Interviewer: What chemical problem does this site pose?

Designer: The target, an acidic PLA-1-like phospholipase A2 from Apodinae, presents greasy and aromatic side chains bordered by polar and basic ones. A binder must cover the former while satisfying the latter. Every structure and effect on binding discussed here is predicted by computation, not measured.

Interviewer: The target sequence is: MNSLLAFLVLFAWGLSPAPGSLWNLHEMITKVTGRNALLYYSFYGCYCGMGGRGQPKDPTDKCCQLHDTCYNNLIRYSCNAKMKNYHYSWSGGSPSCQKDNLCGKFSCECDRSLALCLKRNLGSYSKRYRFYPKHQCQ

The starting minibinder is: VEDVLELLDKLLDSEFDDDTFKEFAKAIDLFYEAFKKASPEERAKLLEKFGKIAKKLKSKPTEYLNRFFDYLEENGPENEKAIFFVVMVLMAVQ

Backbone model:
């Protein structure tokens, strides 16, 4: 299922500049952490990137696990946060979610919490988990 | 675009140094621009072909992948949409 979702996003991407919420997430994480989110977090541990299962590998991976849970909670309200575009501003050195419909606001808040969590845990980021094989997640 | 795909495949068999990474990044950008211009039917064919190259890249040792991603970070947010495209394809391939 994750492969099909990724294929659909890539197929549709040629029709627009970038997927909404995923691009917003990339930009927010990159600005908050100072690290390129695509290159640092796309395949990290068991939860960073394309969902996951098992025990998070470290505090950075735990941030991603909590974010996955945050998005899953939104599904209860018919909100696919992975595809939802939202608007945020930069205020006082951190992201601030703008007024939106509830789905957009909550999607933004999930992403904001992740970005701040990743920043708090930069000190324990480990390149040994950067390309962690997800099939090894228990 | 077939020429670019063949170049990408050959570069994955080369030593991964900065010159090879530079050529590979240029080839990725060329492929991404061609992909954006393709019809929906051609995009599906291009994704299948590029997916094979992505599988080969994904099979490289973690040390190679770390060096490549470090190179991309040092040398280029200019290709960020192309990098995003490549990362999404890498997620999609088994």
């Amino acid at each position: 299922m994750n492969s099909l979702l990724a294929f659909l996003v890539l197929f549709a991407w040629g029709l627009s500049p970038a997927p909404g919420s995923l691009w917003n997430l990339h930009e927010m994480i990159t600005k908050v952490t100072g690290r390129n989110a695509l290159l640092y977090y796309s395949f990290y541990g068991c939860y960073c990137g394309m969902g996951g299962r098992g025990q998070p590998k470290d505090p950075t991976d735990k941030c991603c696990q909590l974010h996955d849970t945050c998005y899953n909670n939104l599904i209860r309200y018919s909100c696919n946060a992975k595809m939802k575009n939202y608007h945020y501003s930069w205020s006082g050195g951190s992201p601030s979610c703008q007024k939106d419909n509830l789905c957009g606001k909550f999607s933004c808040e999930c992403d904001r919490s992740l970005a701040l969590c990743l920043k708090r845990n930069l000190g324990s980021y480990s390149k040994r988990y950067r390309f962690y094989p997800k099939h090894q997640c228990q | 675009v077939e020429d670019v795909l063949e170049l990408l495949d050959k570069l994955l068999d080369s030593e991964f140094d900065d010159d090879t990474f530079k050529e590979f990044a240029k080839a990725i950008d060329l492929f991404y621009e061609a992909f954006k211009k393709a019809s929906p039917e051609e995009r599906a064919k291009l994704l299948e072909k590029f997916g094979k190259i992505a599988k080969k890249l994904k099979s490289k040792p973690t040390e190679y992948l770390n060096r490549f991603f470090d190179y991309l970070e040092e040398n280029g947010p200019e290709n960020e949409k192309a990098i995003f495209f490549v990362v999404m394809v890498l997620m999609a391939v088994q």

Where do they meet?

Designer: Mainly along binder helices 4 and 5, which cover target L38, L39, F43 and F131. Helix 3 reaches the target's N-terminal stretch.

Interviewer: The first mutant is E73→D, in helix 4. How does it fare?

Designer: It scores above the start and becomes the running best. Aspartate keeps glutamate's hydrogen bond to target Y40 and adds contact with target L39. The shorter acid may fit more snugly.

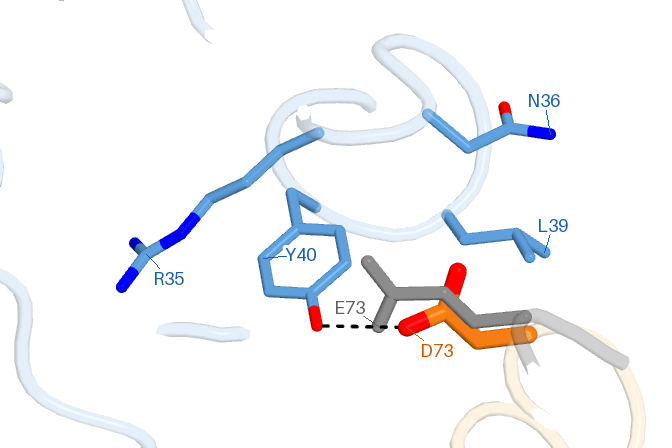
E73→D near target L39 and Y40, with the old side chain gray, the new one orange and target residues blue. Dashes in these pictures mark polar contacts in a single prediction; a bond that most other predictions lack is treated as absent in the text.

Interviewer: And R43→K, in helix 3?

Designer: That scores level with the running best and is not kept. Arginine has no lasting contact by now, and lysine's contact with target G14 apparently adds little.

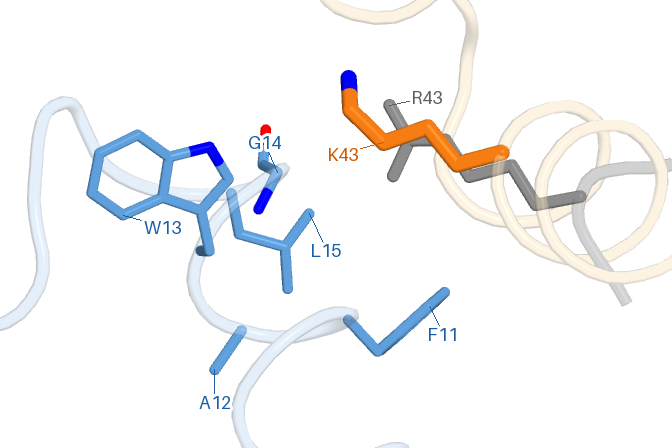
R43→K beside target W13 and G14.

Interviewer: What about L90→M with M91→Q, in helix 5?

Designer: The pair scores above the running best, and both carry forward. Position 90 stays against target F43. Glutamine 91 retains methionine's contacts with target F43 and M50, loses G49, and hydrogen-bonds to the target's S42 backbone. An amide suits an exposed backbone, but this mutant cannot apportion the credit.

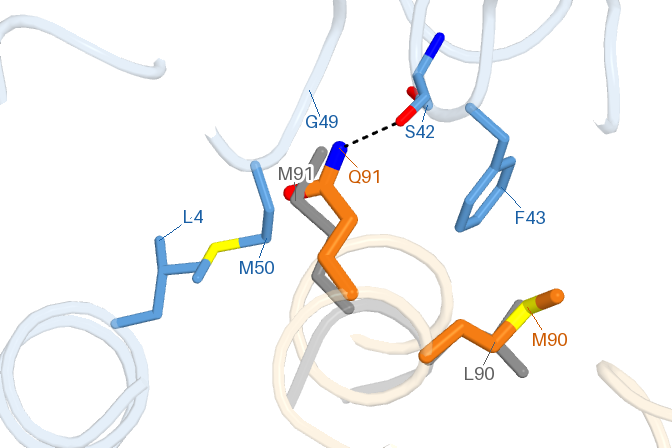
L90→M and M91→Q near target S42, F43 and M50.

Interviewer: Back in helix 4, N66→H?

Designer: It scores above the running best and is adopted. Histidine preserves the hydrogen bond to target R130 and contact with F131, and also lies against target K127 and R130. The ring probably offers more surface, although the binder resettles and its D70 loses a salt bridge to target K127.

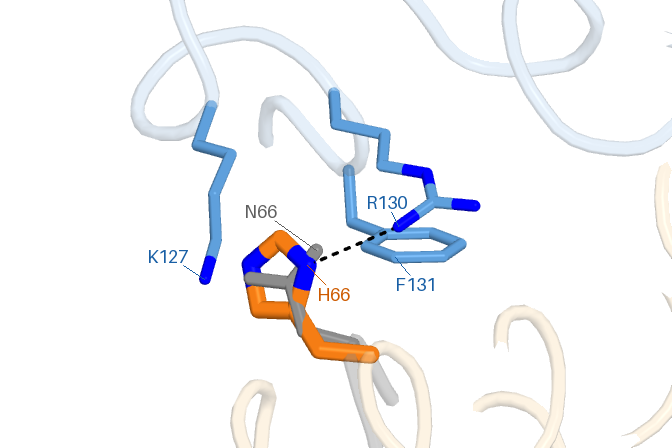
N66→H with target K127, R130 and F131.

Interviewer: F35→Y in helix 2, plus L65→K in helix 4?

Designer: This mutant scores far below the running best. Tyrosine meets target F11, which phenylalanine only grazed, while lysine takes over leucine's contact with target F131. A charge beside that ring may be costly, but either change could be responsible.

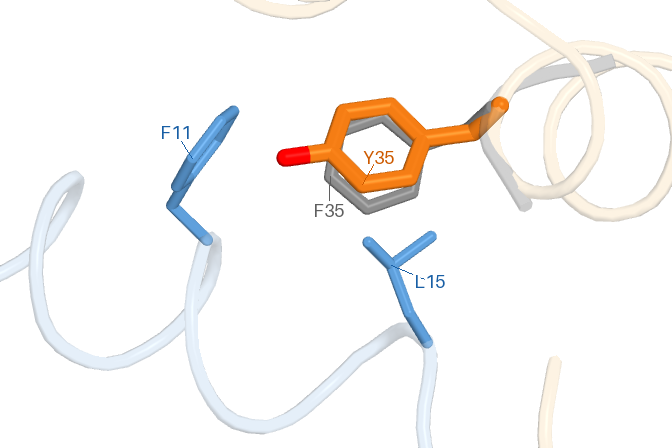
F35→Y near target F11 and L15.

Interviewer: How about F68→L, also in helix 4?

Designer: Far below the running best is where it scores. Neither residue holds onto the target, yet the binder moves and its H66 loses the hydrogen bond to target R130. Perhaps phenylalanine supports the helix from within.

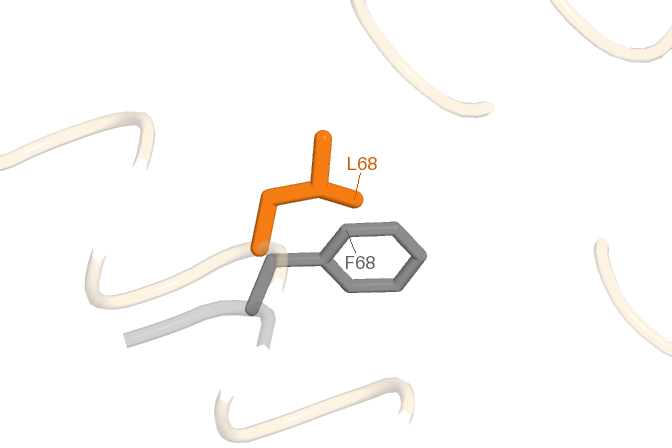
F68→L, with no target residue close enough to draw.

Interviewer: And F35→Y alone?

Designer: It scores about even with the running best. Tyrosine just brushes target G14 instead of F11. That points to L65→K as the likelier cause of the earlier pair's drop.

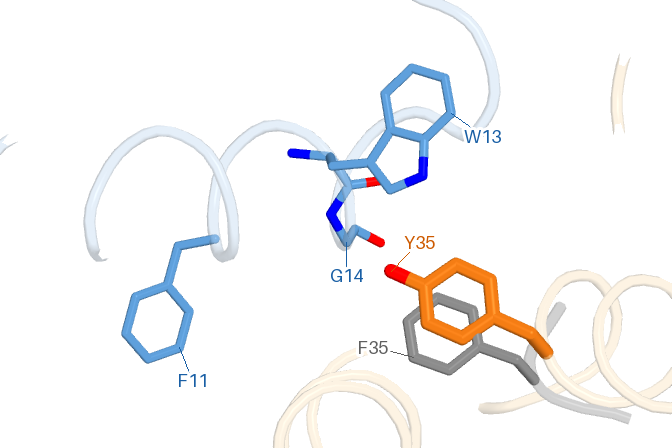
F35→Y near target F11, W13 and G14.

Interviewer: What does F85→A do in helix 5?

Designer: It scores below the running best. Alanine touches target L10, where phenylalanine had no persistent contact by this stage, so the contacts don't explain the drop.

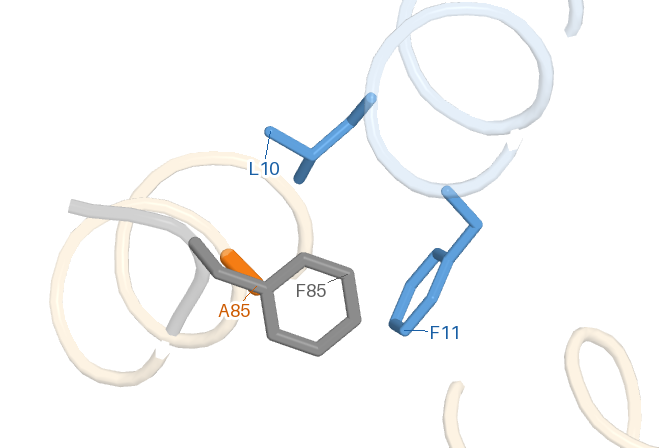
F85→A near target L10 and F11.

Interviewer: L65→Y?

Designer: Tyrosine scores far below the running best. It still meets target F131, but binder H66 loses its hydrogen bond to target R130, while binder D70 regains target K127. A larger, more polar side chain may disturb this corner.

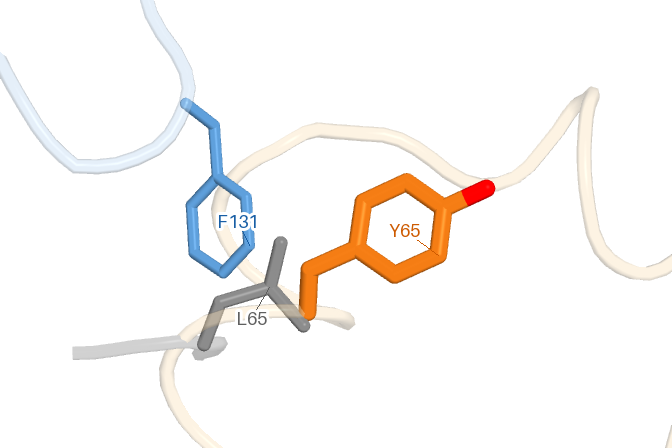
L65→Y beside target F131.

Interviewer: Suppose L47→K, in helix 3, accompanies L65→K.

Designer: Together they score below the running best. Position 47 trades target F11 for a faint touch on M1, and position 65 stays by target F131. The binder repositions, losing contacts with target W23. Both changes put charge where leucine met an aromatic ring, plausibly a poor exchange.

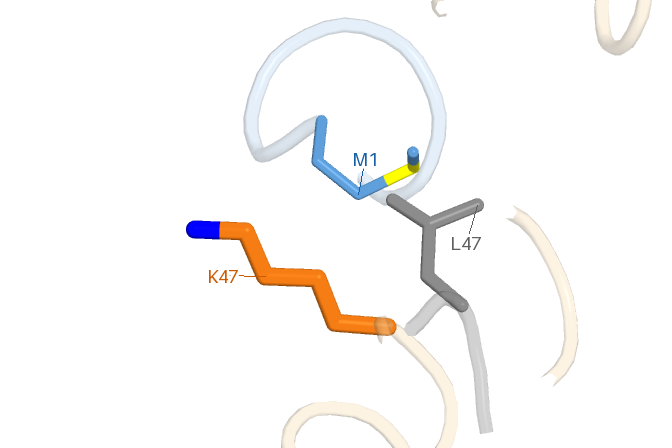
L47→K near target M1, with the old binder laid onto the new pose.

Interviewer: R67→A, in helix 4?

Designer: It scores on a par with the running best. Neither side chain engages the target, and binder T62 parts from target F131 at no evident cost.

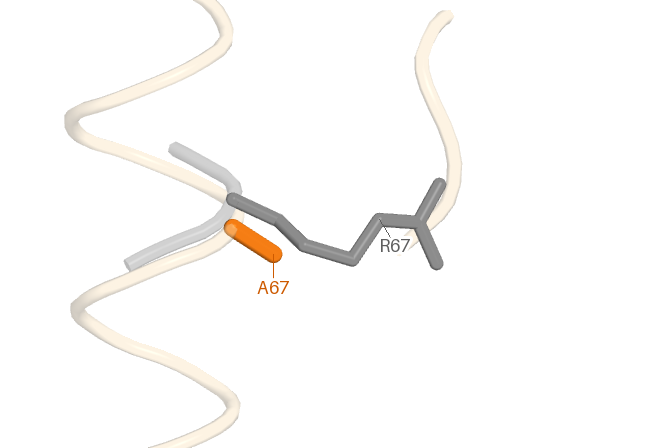
R67→A, with no target residue within drawing range.

Interviewer: Now F35→Y with I83→L, in helix 5?

Designer: The mutant scores much like the running best. Leucine rests against target L38 and L39, which isoleucine only skimmed, and tyrosine reaches target F11. Binder D73 loses packing against target Y40, possibly offsetting those gains.

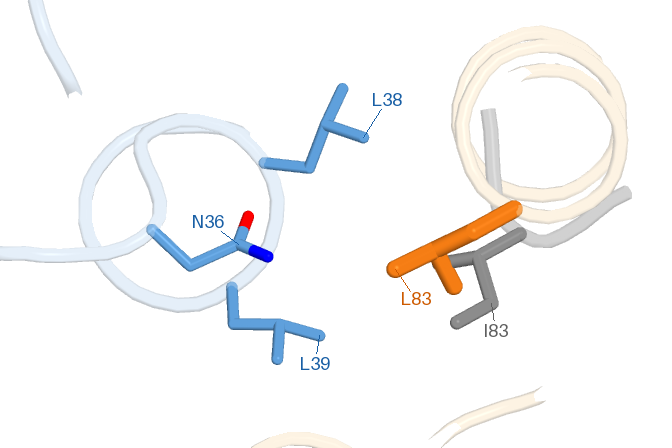
I83→L near target N36, L38 and L39.

Interviewer: G51→A in helix 3, with L72→I in helix 4?

Designer: They score roughly equal to the running best, and neither is kept. Position 51 stays clear of the target, and isoleucine contacts target L39 as leucine does.

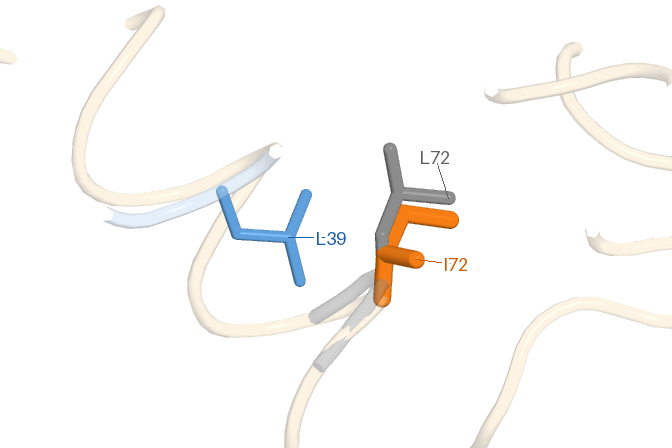
L72→I beside target L39.

Interviewer: What of L65→F with A92→E, in helix 5?

Designer: That combination scores far below the running best. Phenylalanine keeps the contact with target F131. Glutamate lies against target L4, whereas alanine lightly touched S3 and M50. Bulk at 65 or charge in greasy surroundings could be responsible.

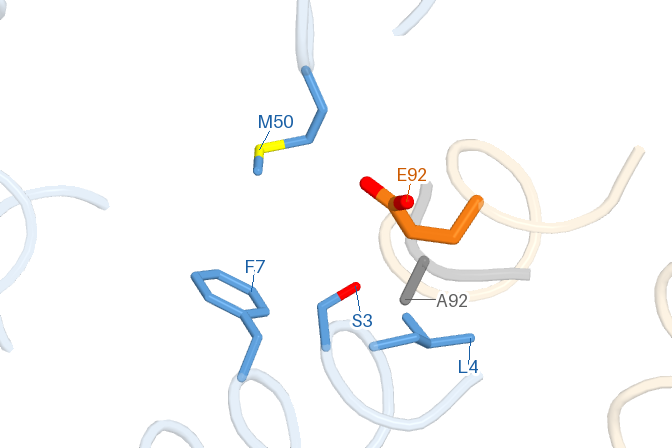
A92→E among target S3, L4, F7 and M50.

Interviewer: And L72→I by itself?

Designer: Alone, it scores far below the running best. The contact with target L39 survives, but the binder shifts and its Q91 loses the bond to the target's S42 backbone. Since the same change is tolerated alongside G51→A, its effect may depend on context; the contacts don't show why.

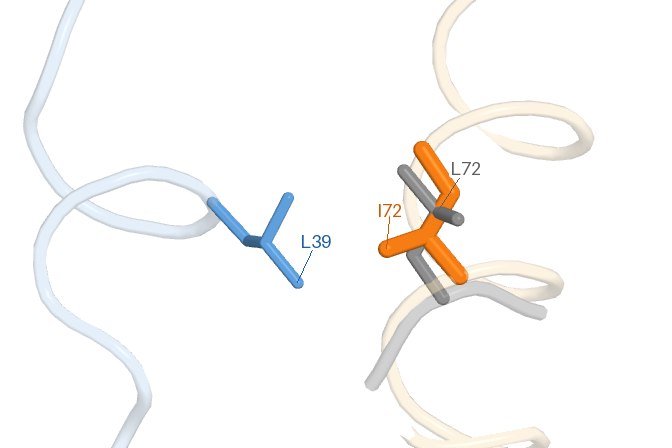
L72→I on its own, next to target L39.

Interviewer: L47→W together with F84→I, in helix 5?

Designer: They score below the running best. Tryptophan leaves target F11 for M1, N2 and L5, hydrogen-bonding to N2, as the binder reorients. Isoleucine keeps target W23 and gains A12, but loses phenylalanine's reach to A18, L22 and L38. Uncovering that hydrophobic patch may contribute.

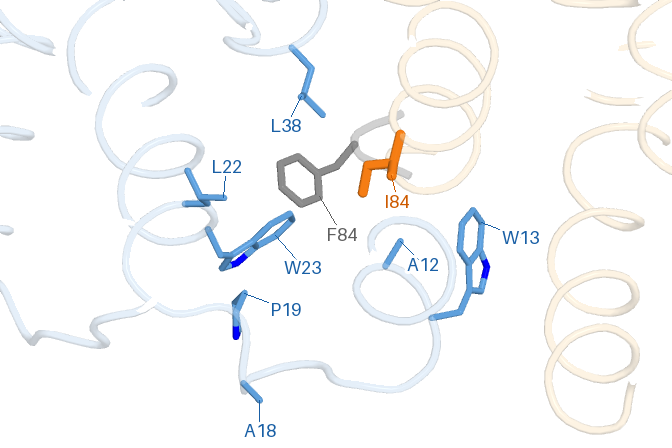
F84→I near target A12, L22, W23 and L38.

Interviewer: What happens on reverting with M90→L?

Designer: It scores below the running best. Both residues contact target F43, but with leucine, binder H66 loses its hydrogen bond to target R130. Methionine evidently helps in this background, perhaps because its flexibility lets the binder seat better.

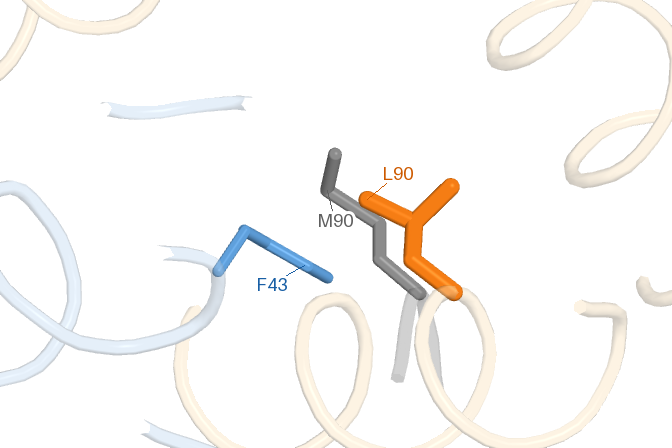
M90→L beside target F43.

Interviewer: D70→E in helix 4, with F84→Y?

Designer: This pair scores far below the running best. Glutamate forfeits aspartate's salt bridge to target R130. Tyrosine keeps target L38 and gains P17, but leaves A18, L22 and W23. The binder moves too, and the two changes' effects cannot be separated.

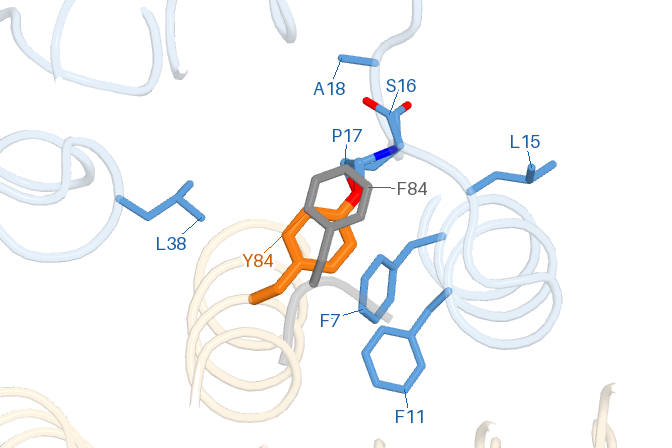
F84→Y near target P17, A18 and L38, with the old binder laid onto the new pose.

Interviewer: And D73→A?

Designer: Alanine scores below the running best. It hardly reaches target L39 and Y40 and cannot hydrogen-bond to Y40. Aspartate's advantage therefore seems to need its carboxylate as well as its shortness.

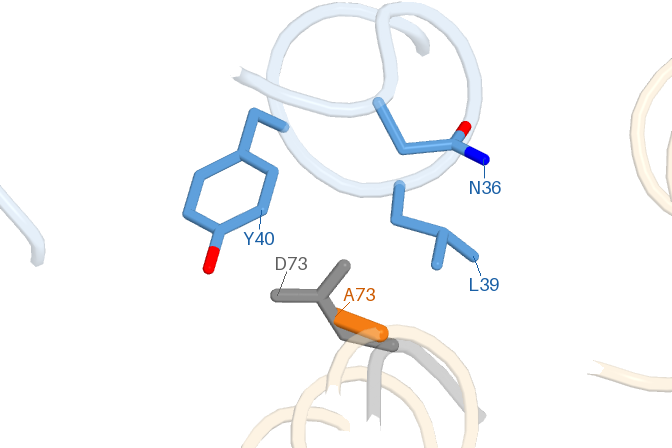
D73→A near target N36, L39 and Y40.

Interviewer: Which design comes out best overall?

Designer: The one carrying N66→H, E73→D, L90→M and M91→Q. It scores far above the start, with a confidently predicted interface.

Its sequence is: VEDVLELLDKLLDSEFDDDTFKEFAKAIDLFYEAFKKASPEERAKLLEKFGKIAKKLKSKPTEYLHRFFDYLDENGPENEKAIFFVVMVMQAVQ

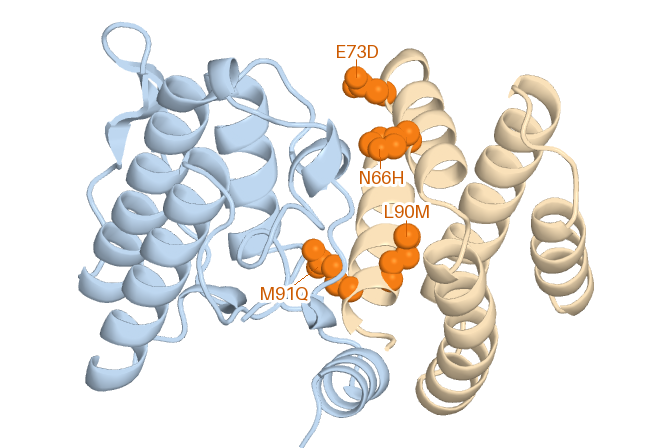
The final complex, with the target pale blue, the binder pale orange and side chains differing from the start as orange spheres.

Interviewer: So what does this target want from a binder?

Designer: The predictions favor a hydrophobic center with well-fitted polar edges. Binder F69, L72, F84, V87 and M90 cover the target's L22, W23, L38, L39 and F43, while binder L65 meets target F131. Around them, the favored design has histidine at 66 and aspartate at 70 for target R130, a short acid at 73 for target Y40, and glutamine at 91 for the target's S42 backbone. Binder E80 hydrogen-bonds to target H26 and N36.

The predictions argue against charge or aromatic bulk at 65, and against shrinking F68 or F85, even though those two lack stable target contacts in the final design. Isoleucine at 72 is risky. So is replacing L47 or F84, though that evidence comes only from paired changes.